The target is an Rrf2 family transcriptional regulator from Eubacteriales: MKISLKAQYAIEVMVYLAHLSNGNPIQSKVIASKIGTTENYLEQIFFKLRKADLITSVRGTKGGYLIKQPLEEITVREILMGVDEKMALVPCVGEGSTCNCKLGDICTTKKLWQKMNQSVTRHTQQVTVSQLRDAYLKMLQERYGEVEYYL

The starting design is a 71-residue minibinder: MSAEEKLEEKKEKLIKEMDELFEDMQSLLNGDDDDDDDSGDKYYRIKSRLYSLLNIAEEYEEEVEKFMKNN

Predicted starting complex, target first:
Amino acid sequence: MKISLKAQYAIEVMVYLAHLSNGNPIQSKVIASKIGTTENYLEQIFFKLRKADLITSVRGTKGGYLIKQPLEEITVREILMGVDEKMALVPCVGEGSTCNCKLGDICTTKKLWQKMNQSVTRHTQQVTVSQLRDAYLKMLQERYGEVEYYL
Amino acid sequence: MSAEEKLEEKKEKLIKEMDELFEDMQSLLNGDDDDDDDSGDKYYRIKSRLYSLLNIAEEYEEEVEKFMKNN
Repeated sequence: MKISLKAQYAIEVMVYLAHLSNGNPIQSKVIASKIGTTENYLEQIFFKLRKADLITSVRGTKGGYLIKQPLEEITVREILMGVDEKMALVPCVGEGSTCNCKLGDICTTKKLWQKMNQSVTRHTQQVTVSQLRDAYLKMLQERYGEVEYYL
Repeated sequence: MSAEEKLEEKKEKLIKEMDELFEDMQSLLNGDDDDDDDSGDKYYRIKSRLYSLLNIAEEYEEEVEKFMKNN
């Protein structure tokens, strides 16, 4: 599956929360405005990220969303799995999968698909929210200096 | 048949491209002291590499689905 808009926004949401949160909840409308999408679309993503235990919500007029885990412990893979992004290339090589194809255990192509699935897993596991936030902050400092400090 | 051999060759080529992207990403993530004079674009380069990887993975998935339906 092509990387979905949902998955792309989930990554952006996590980076933006990491950048802005100073320990304070961030309202969905602030995030929606920055990303350039609707609050309604983001609420679907927030629901999934919260169910995945990656973010939490805070009630009240000063409420919003916070990242729940240390940034260096949240990988891109966890974000993608949290929003139900399809990560296995074939059903029989995914996590906890069973092989349903007729070629089954004698399929030499299965070993090739396993290698591809392992490669996707390695790539998505090596990138953390901490690394993305640090790169994002460095980008802002290079382009705008310290003026973006409070934004 | 020659079609299956072409499918396997295409898949191996795409895996090789994914491996190259992995090494490129590792260098990008670990090279903050590197000679990269476009350090302000590191965020976009990380995202671009990540999205390219996932698009390549989706191409593999489409080929798998086509193969499964034809058999």

The site is mostly helical, and the binder meets it with two helices joined by an acidic loop. The first helix runs along target L112, M116, H123 and V127. The second sets binder Y43, L50 and L54 against a largely nonpolar surface that includes target V15, L132, V76, L80 and I3, then continues to target W113. Binder D41 and K47 form salt bridges with target R143 and E12, respectively. Every structure and binding outcome here is computed rather than measured.

With M25->A + M68->R in place, the binder is predicted to bind worse than the starting design. Binder M25 originally lies against target Q126 and V127, and binder M68 against target C101. The variant has no reliably predicted pose, so its contacts are unknown. Shortening one methionine and replacing the other with a charged residue could each cost nonpolar contact. The starting sequence remains the working design.

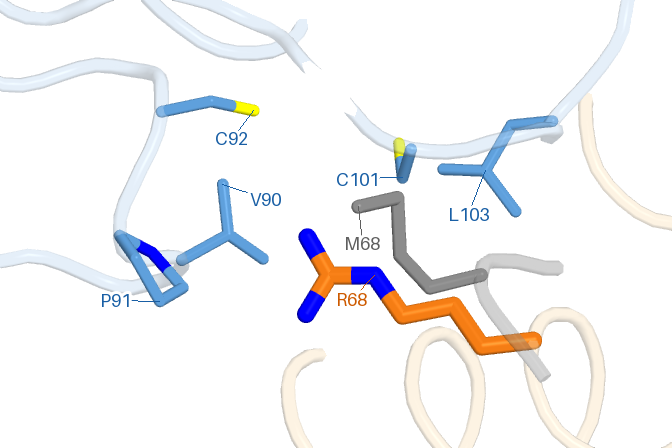
M68->R near target V90, P91, C92, C101 and L103, with the old side chain in gray, the new one in orange and target residues in blue. Each close-up shows one of several predicted models, with close polar atoms joined by dashes; the description keeps to bonds found in a majority of the models.

If M25->F + Y43->F is made, the binder is predicted to bind worse. Binder Y43 normally nestles among target V15, L132, A135 and Y136, but this variant cannot be placed with confidence. A rigid ring at binder position 25 may fit poorly beside target V127, or the tyrosine hydroxyl may matter. The pair does not separate these possibilities.

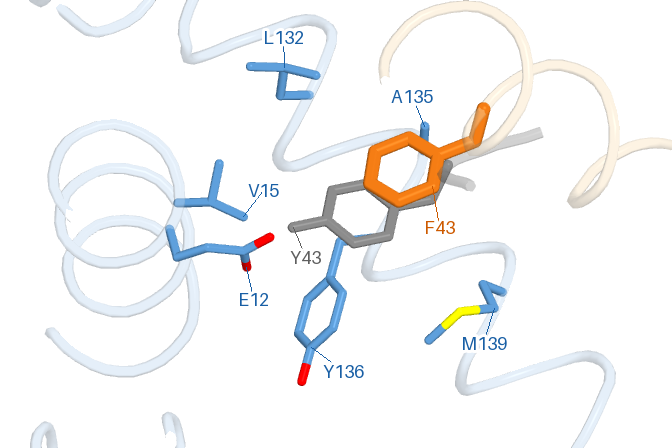
Y43->F overlaid on the earlier pose, among target E12, V15, L132, A135, Y136 and M139.

The L53->K + F67->G variant is predicted to bind less tightly than the working design. Binder L53 rests on target H123 and binder F67 on target L103, and no dependable arrangement emerges once they are replaced. Lysine brings charge to a packing position, while glycine removes the ring and tends to destabilize helices, so either could be responsible.

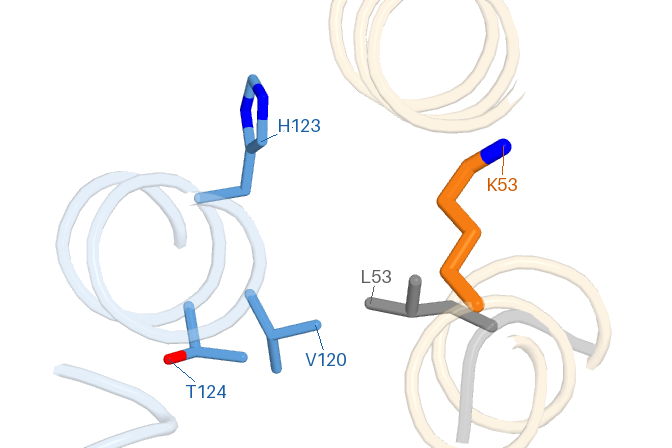
L53->K beside target V120, H123 and T124.

If A57->V + Y60->R is engineered in, the target is expected to find the binder a looser partner. Binder A57 only grazes target L89 and V120, whereas binder Y60 lies against target W113 and M116. The new geometry is uncertain. Arginine probably suits that nonpolar patch poorly, and valine is also less comfortable in a helix than alanine.

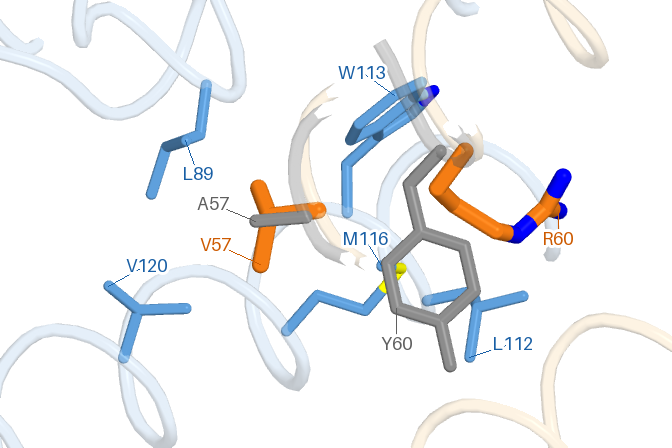
A57->V + Y60->R with target L89, L112, W113, M116 and V120.

Incorporating Y43->I + L50->F is predicted to reduce affinity, and leaves the binding mode unresolved. Isoleucine may be too short to span the surface that binder Y43 covers between target V15 and Y136. Phenylalanine may be too bulky where binder L50 meets target V76 and T124. Keeping a residue hydrophobic does not guarantee that it still fits.

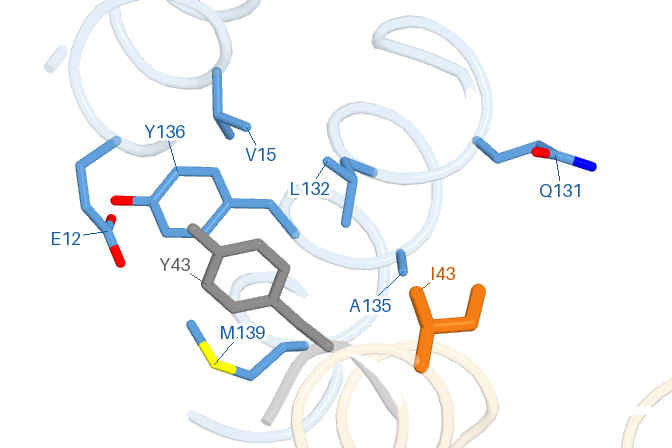
Y43->I superimposed on the earlier pose, near target V15, L132, A135, Y136 and M139.

With E8->L + L54->E in place, the binder is expected to bind worse. Binder E8 makes only glancing contact with target T109, but binder L54 sits against target I3 and L80. There is no trustworthy pose to inspect, though the cost of burying a carboxylate against those hydrocarbon side chains is a reasonable explanation.

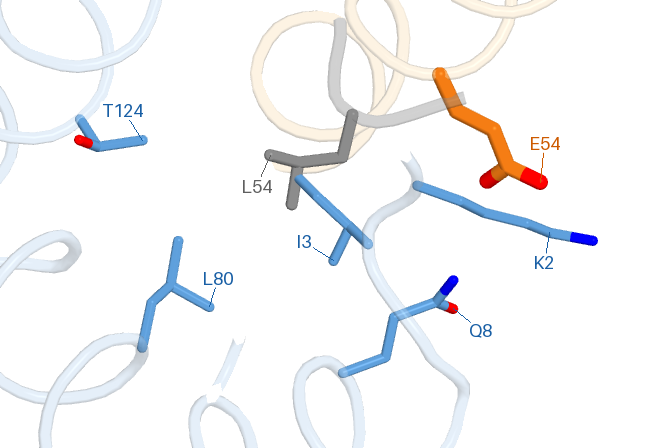
L54->E among target K2, I3, Q8, L80 and T124.

If L29->H + E61->F is made, binding is expected to be worse. Binder L29 covers target Q126 and V127, while binder E61 just brushes target K86 and L89. Where the replacements sit is unclear. The more polar histidine may weaken the packing at the end of the first helix, but the phenylalanine could also contribute.

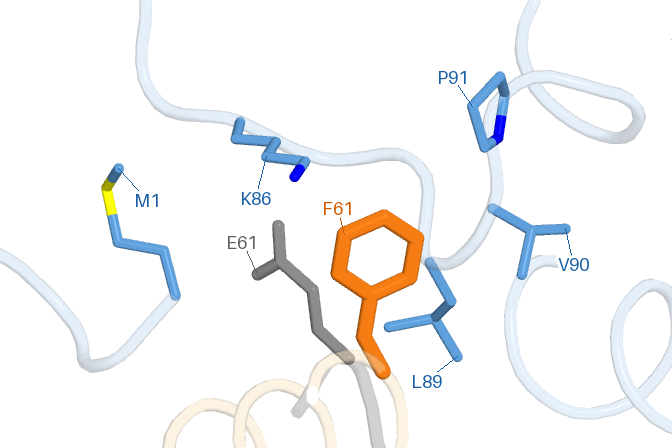
E61->F overlaid on the earlier pose, with target M1, K86, L89, V90 and P91.

The E58->Q + Y60->I variant is predicted to bind about as tightly as the working design. At binder position 58, glutamine keeps the contact with target M1, gives up K2 and hydrogen bonds to E85. At position 60, isoleucine keeps target M116 and trades W113 for A88. Gains and losses elsewhere may balance out, and a nonpolar side chain without a ring appears tolerable at 60. Neither mutation is carried forward.

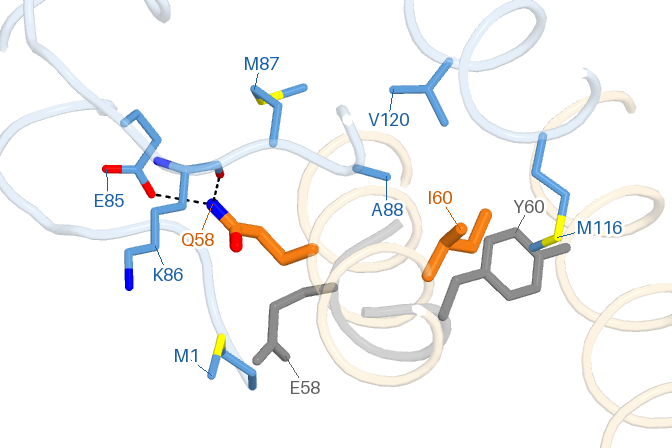
E58->Q + Y60->I near target M1, E85, M87, A88, M116 and V120.

If I46->L + Y60->Q is engineered in, the binder is predicted to be a looser partner, with no well-defined placement. Binder I46 originally touches target L132, and leucine changes the branching there. Glutamine offers target W113 and M116 less nonpolar surface than tyrosine or isoleucine, which would fit a preference for hydrophobic residues at binder position 60.

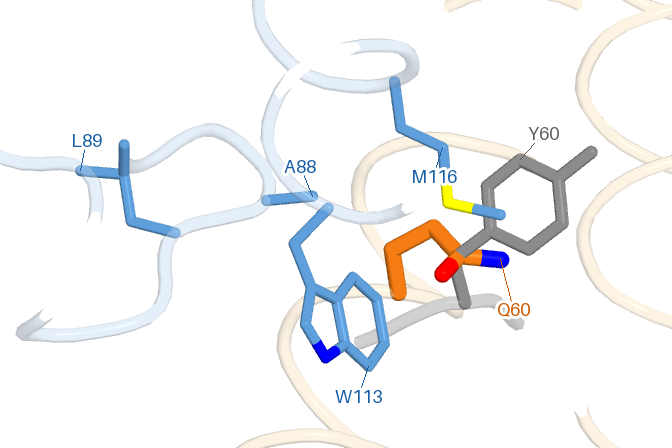
Y60->Q beside target A88, L89, W113 and M116.

Incorporating K47->V + L50->F is expected to reduce affinity. Valine cannot form the salt bridge that binder K47 makes with target E12, and phenylalanine again adds bulk near target V76 and T124. Both variants containing F50 lack a convincing pose, which casts suspicion on that ring, although each carries another plausible cause.

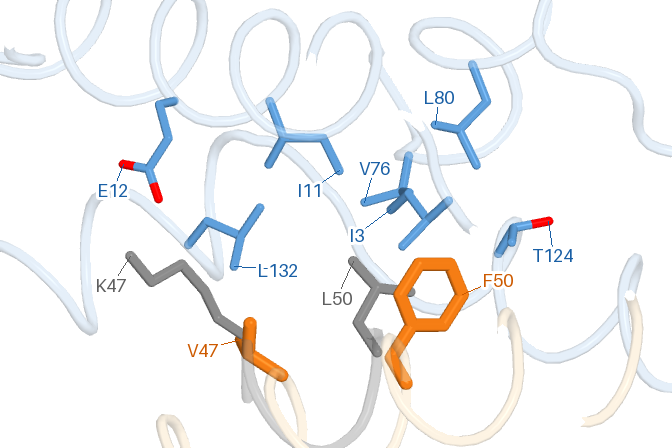
K47->V + L50->F superimposed on the earlier pose, with target I11, E12, V76, L80 and T124.

With E4->L + L54->M in place, the binder is predicted to bind far better. Binder E4 has no consistent target contact, and leucine there lightly touches target L112. Binder M54 keeps the contacts with target I3 and L80 and adds M87.

The first helix also engages differently. Binder L7 takes over target L112 from binder K11 and I15, binder E12 forms a salt bridge with target K115, and binder M18 meets target H123, while binder F22 leaves target R122. The gain may reflect this wider adjustment, and cannot be assigned to either mutation alone. This variant becomes the working design.

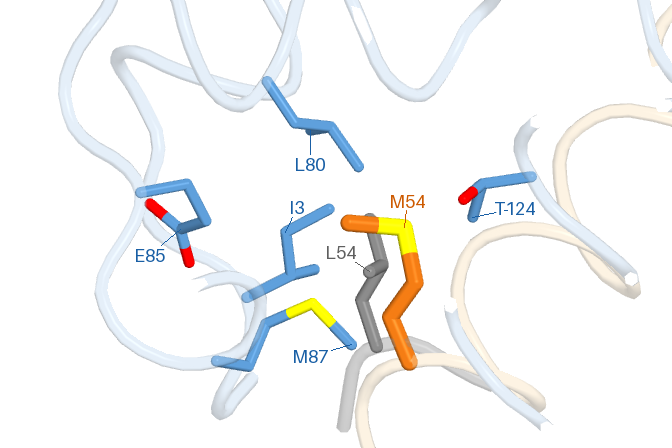
L54->M among target I3, L80, E85, M87 and T124.

If Y44->E + M54->L is made, the binder is expected to bind better. Binder Y44 leans on target M139, whereas glutamate finds no lasting partner. The restored binder L54 touches target I3, L80 and M87 just as methionine does, so methionine is not needed to reach M87. Binder E12 adds packing against target K115, but the local contacts do not readily explain the gain. The working design now carries L4 and E44, with leucine back at 54.

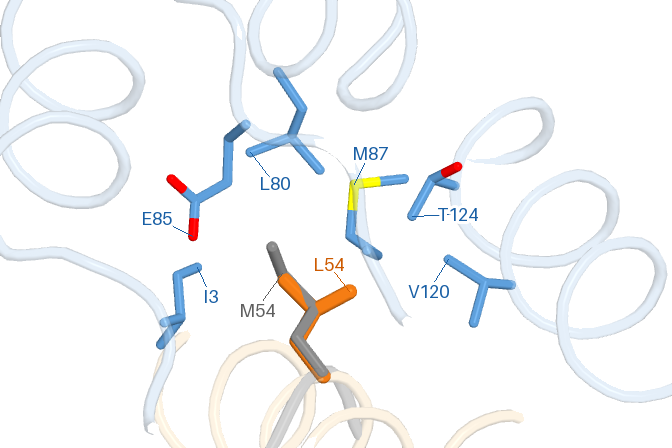
M54->L with target I3, L80, E85, M87, V120 and T124.

The Y43->W + Y60->K variant is predicted to bind far less tightly than the working design. Binder W43 retains target V15, Y136 and M139, exchanging A135 for L132. Binder K60 still reaches target W113 and M116, but loses both the packing and the backbone hydrogen bond that tyrosine now makes with target L112. The first helix also sheds packing on target K115 and V127, despite new contacts elsewhere. Charge at binder position 60 is again a plausible liability, though the larger ring at 43 may share the blame.

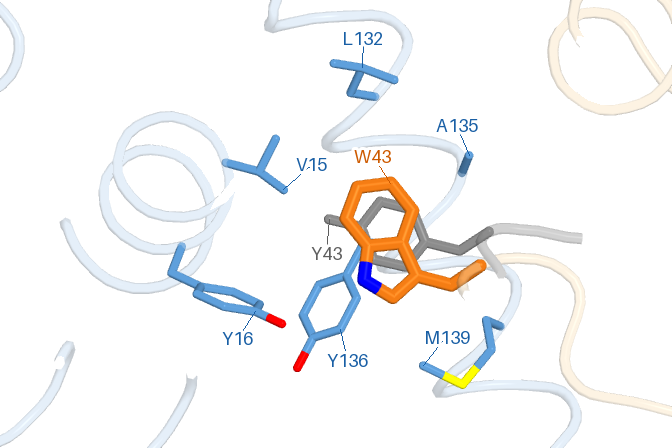
Y43->W among target V15, Y16, L132, A135, Y136 and M139.

If L29->D + F67->Y is engineered in, the target is expected to find the binder a far looser partner. In the working design, binder L29 lies on target V127 and Q131, and binder F67 on target L112. Both mutations add polarity at packing positions, and the variant gives no credible pose. Together with the histidine variant, this suggests that position 29 should stay nonpolar.

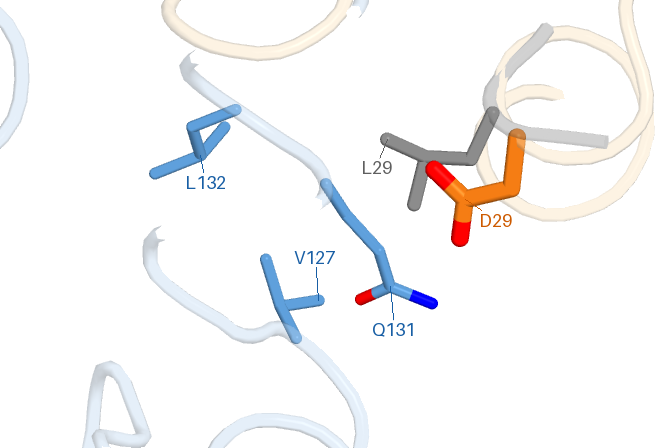
L29->D beside target V127, Q131 and L132.

Incorporating E44->V + V64->I leaves predicted affinity about the same. Valine at binder position 44, like glutamate, has no regular contact with the target. Binder I64 keeps target W113 and adds L112, but binder Y60 stops packing against that same leucine. The extra bulk seems to redistribute contact, and the working design stays as it is.

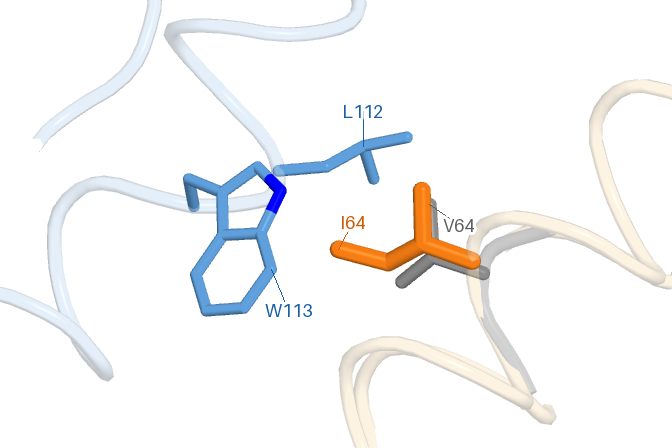
V64->I next to target L112 and W113.

With S39->K + Y60->F in place, the binder is predicted to bind about the same. In the binder loop, S39 skims target E142, and lysine makes no sustained contact. Binder F60 holds target L112 and M116 but gives up W113 and the backbone hydrogen bond. The first helix gains packing on target T108 and L112 while losing its salt bridge to K115. The hydroxyl at 60 therefore looks dispensable if nonpolar bulk remains. The variant is not adopted.

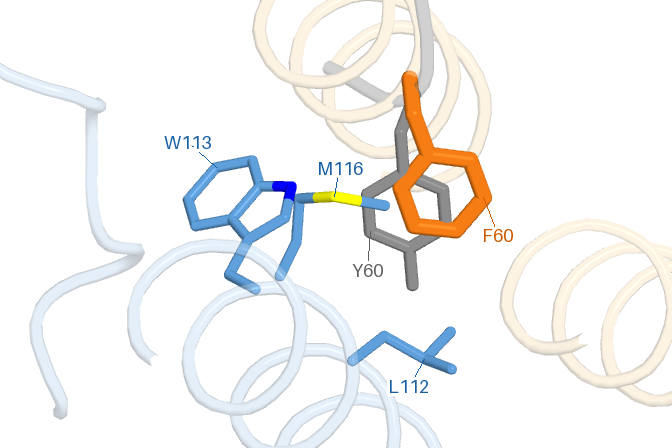
Y60->F against target L112, W113 and M116.

If E44->L + E62->D is made, the binder is expected to bind about equally well. Binder L44 reaches only the edges of target M139 and R143. The shorter binder D62 loses the hydrogen bond that glutamate makes to the backbone of target M1, at no evident net cost. Since valine and leucine are both tolerated at 44, negative charge there seems unnecessary. Neither mutation is kept.

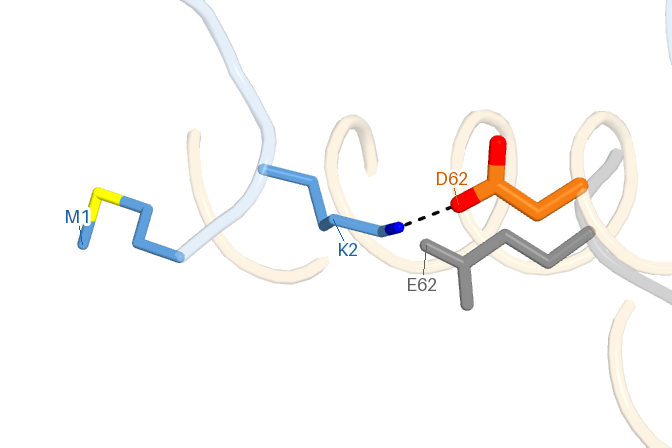
E62->D near target M1 and K2.

The M18->F + E61->I variant is predicted to bind far less tightly than the working design. At binder position 18, phenylalanine keeps target V120 but moves from M116 to H123. At 61, isoleucine keeps the contact that glutamate now has with target W113 and adds L89. Binder K11 and E12 lose their hold on target K115, including the salt bridge. The rigid ring may displace the first helix, though isoleucine could also be at fault. The salt bridge alone is an unlikely explanation, since S39->K + Y60->F loses it without a net penalty.

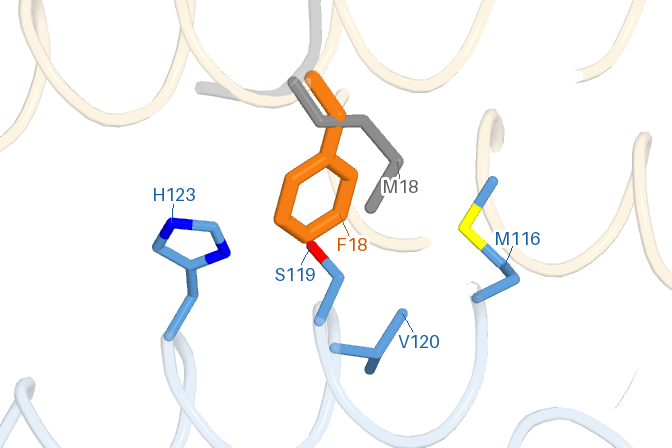
M18->F with target M116, S119, V120 and H123.

If I15->L + E61->Y is engineered in, the target is predicted to find the binder a tighter partner. Binder L15 touches target K115 and M116, as isoleucine does. Binder Y61 extends beyond target W113 to M87 and M116, and hydrogen bonds to the side chain and backbone of target N117. Binder L4, E65 and M68 also gain packing on target L112, W113 and T109, respectively, while some first-helix packing on target K115 and V120 is lost.

Tyrosine may suit this spot because it pairs a ring for the nonpolar surface with a hydroxyl for the asparagine. The phenylalanine and isoleucine tried at 61 lack that polar tip, although each substitution comes with a different second mutation, and L15 may contribute here. Both mutations are carried forward.

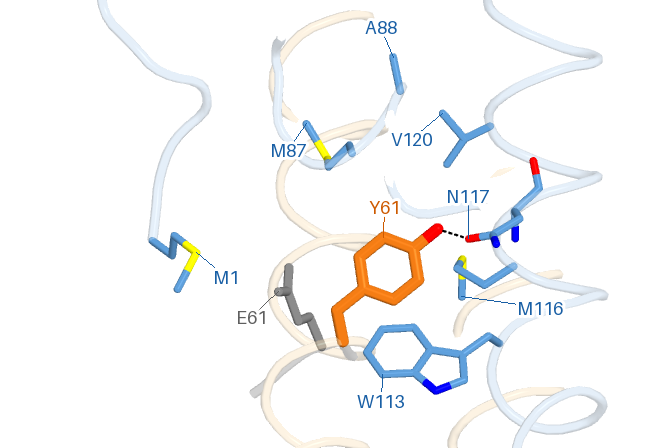
E61->Y among target M87, A88, W113, M116, N117 and V120.

The best design overall is E4->L + I15->L + Y44->E + E61->Y relative to the start, and it is predicted to bind far better, with a confidently modelled interface: MSALEKLEEKKEKLLKEMDELFEDMQSLLNGDDDDDDDSGDKYERIKSRLYSLLNIAEEYYEEVEKFMKNN

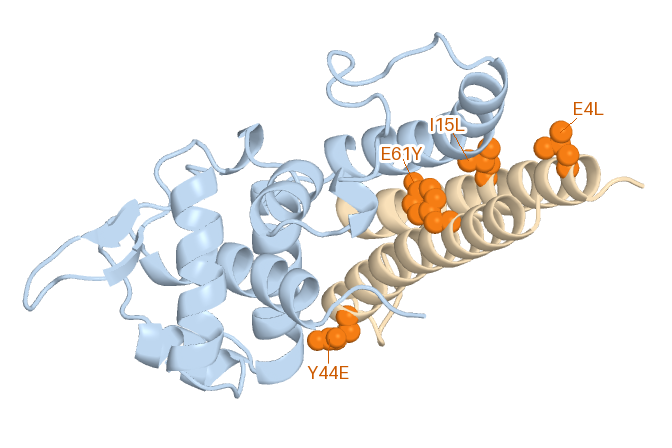
The whole final complex, with the target in pale blue, the binder in pale orange and the side chains that differ from the start as orange spheres.

The predictions favor a binder that covers target L112, W113 and M116 with nonpolar side chains from both helices. Binder L4, L7, L15 and M18 serve on one side, and Y60, Y61, V64 and F67 on the other. Position 60 appears to need hydrophobic bulk, with tyrosine, phenylalanine and isoleucine each tolerated in the setting tested. At 61, the best-supported choice is tyrosine, which can also hydrogen bond to target N117.

Along the rest of the site, the predictions favor keeping binder Y43 against target V15 and Y136, leucine at 50 against target V76, leucine or methionine at 54 against target I3, L80 and M87, and binder M25 and L29 over target V127. Binder E12, D19, D41 and K47 supply complementary charges for target K115, R122, R143 and E12, respectively. Binder positions 39, 44 and 62 appear more forgiving.

The predictions disfavor charged or strongly polar residues at binder positions 29, 53, 54 and 60, phenylalanine at 18, 25 and 50, and replacements for Y43 or F67. Each of these cautions comes from paired mutations, so the firmest are those that recur: keep 29 and 60 hydrophobic, keep tyrosine at 43, and avoid a ring at 50.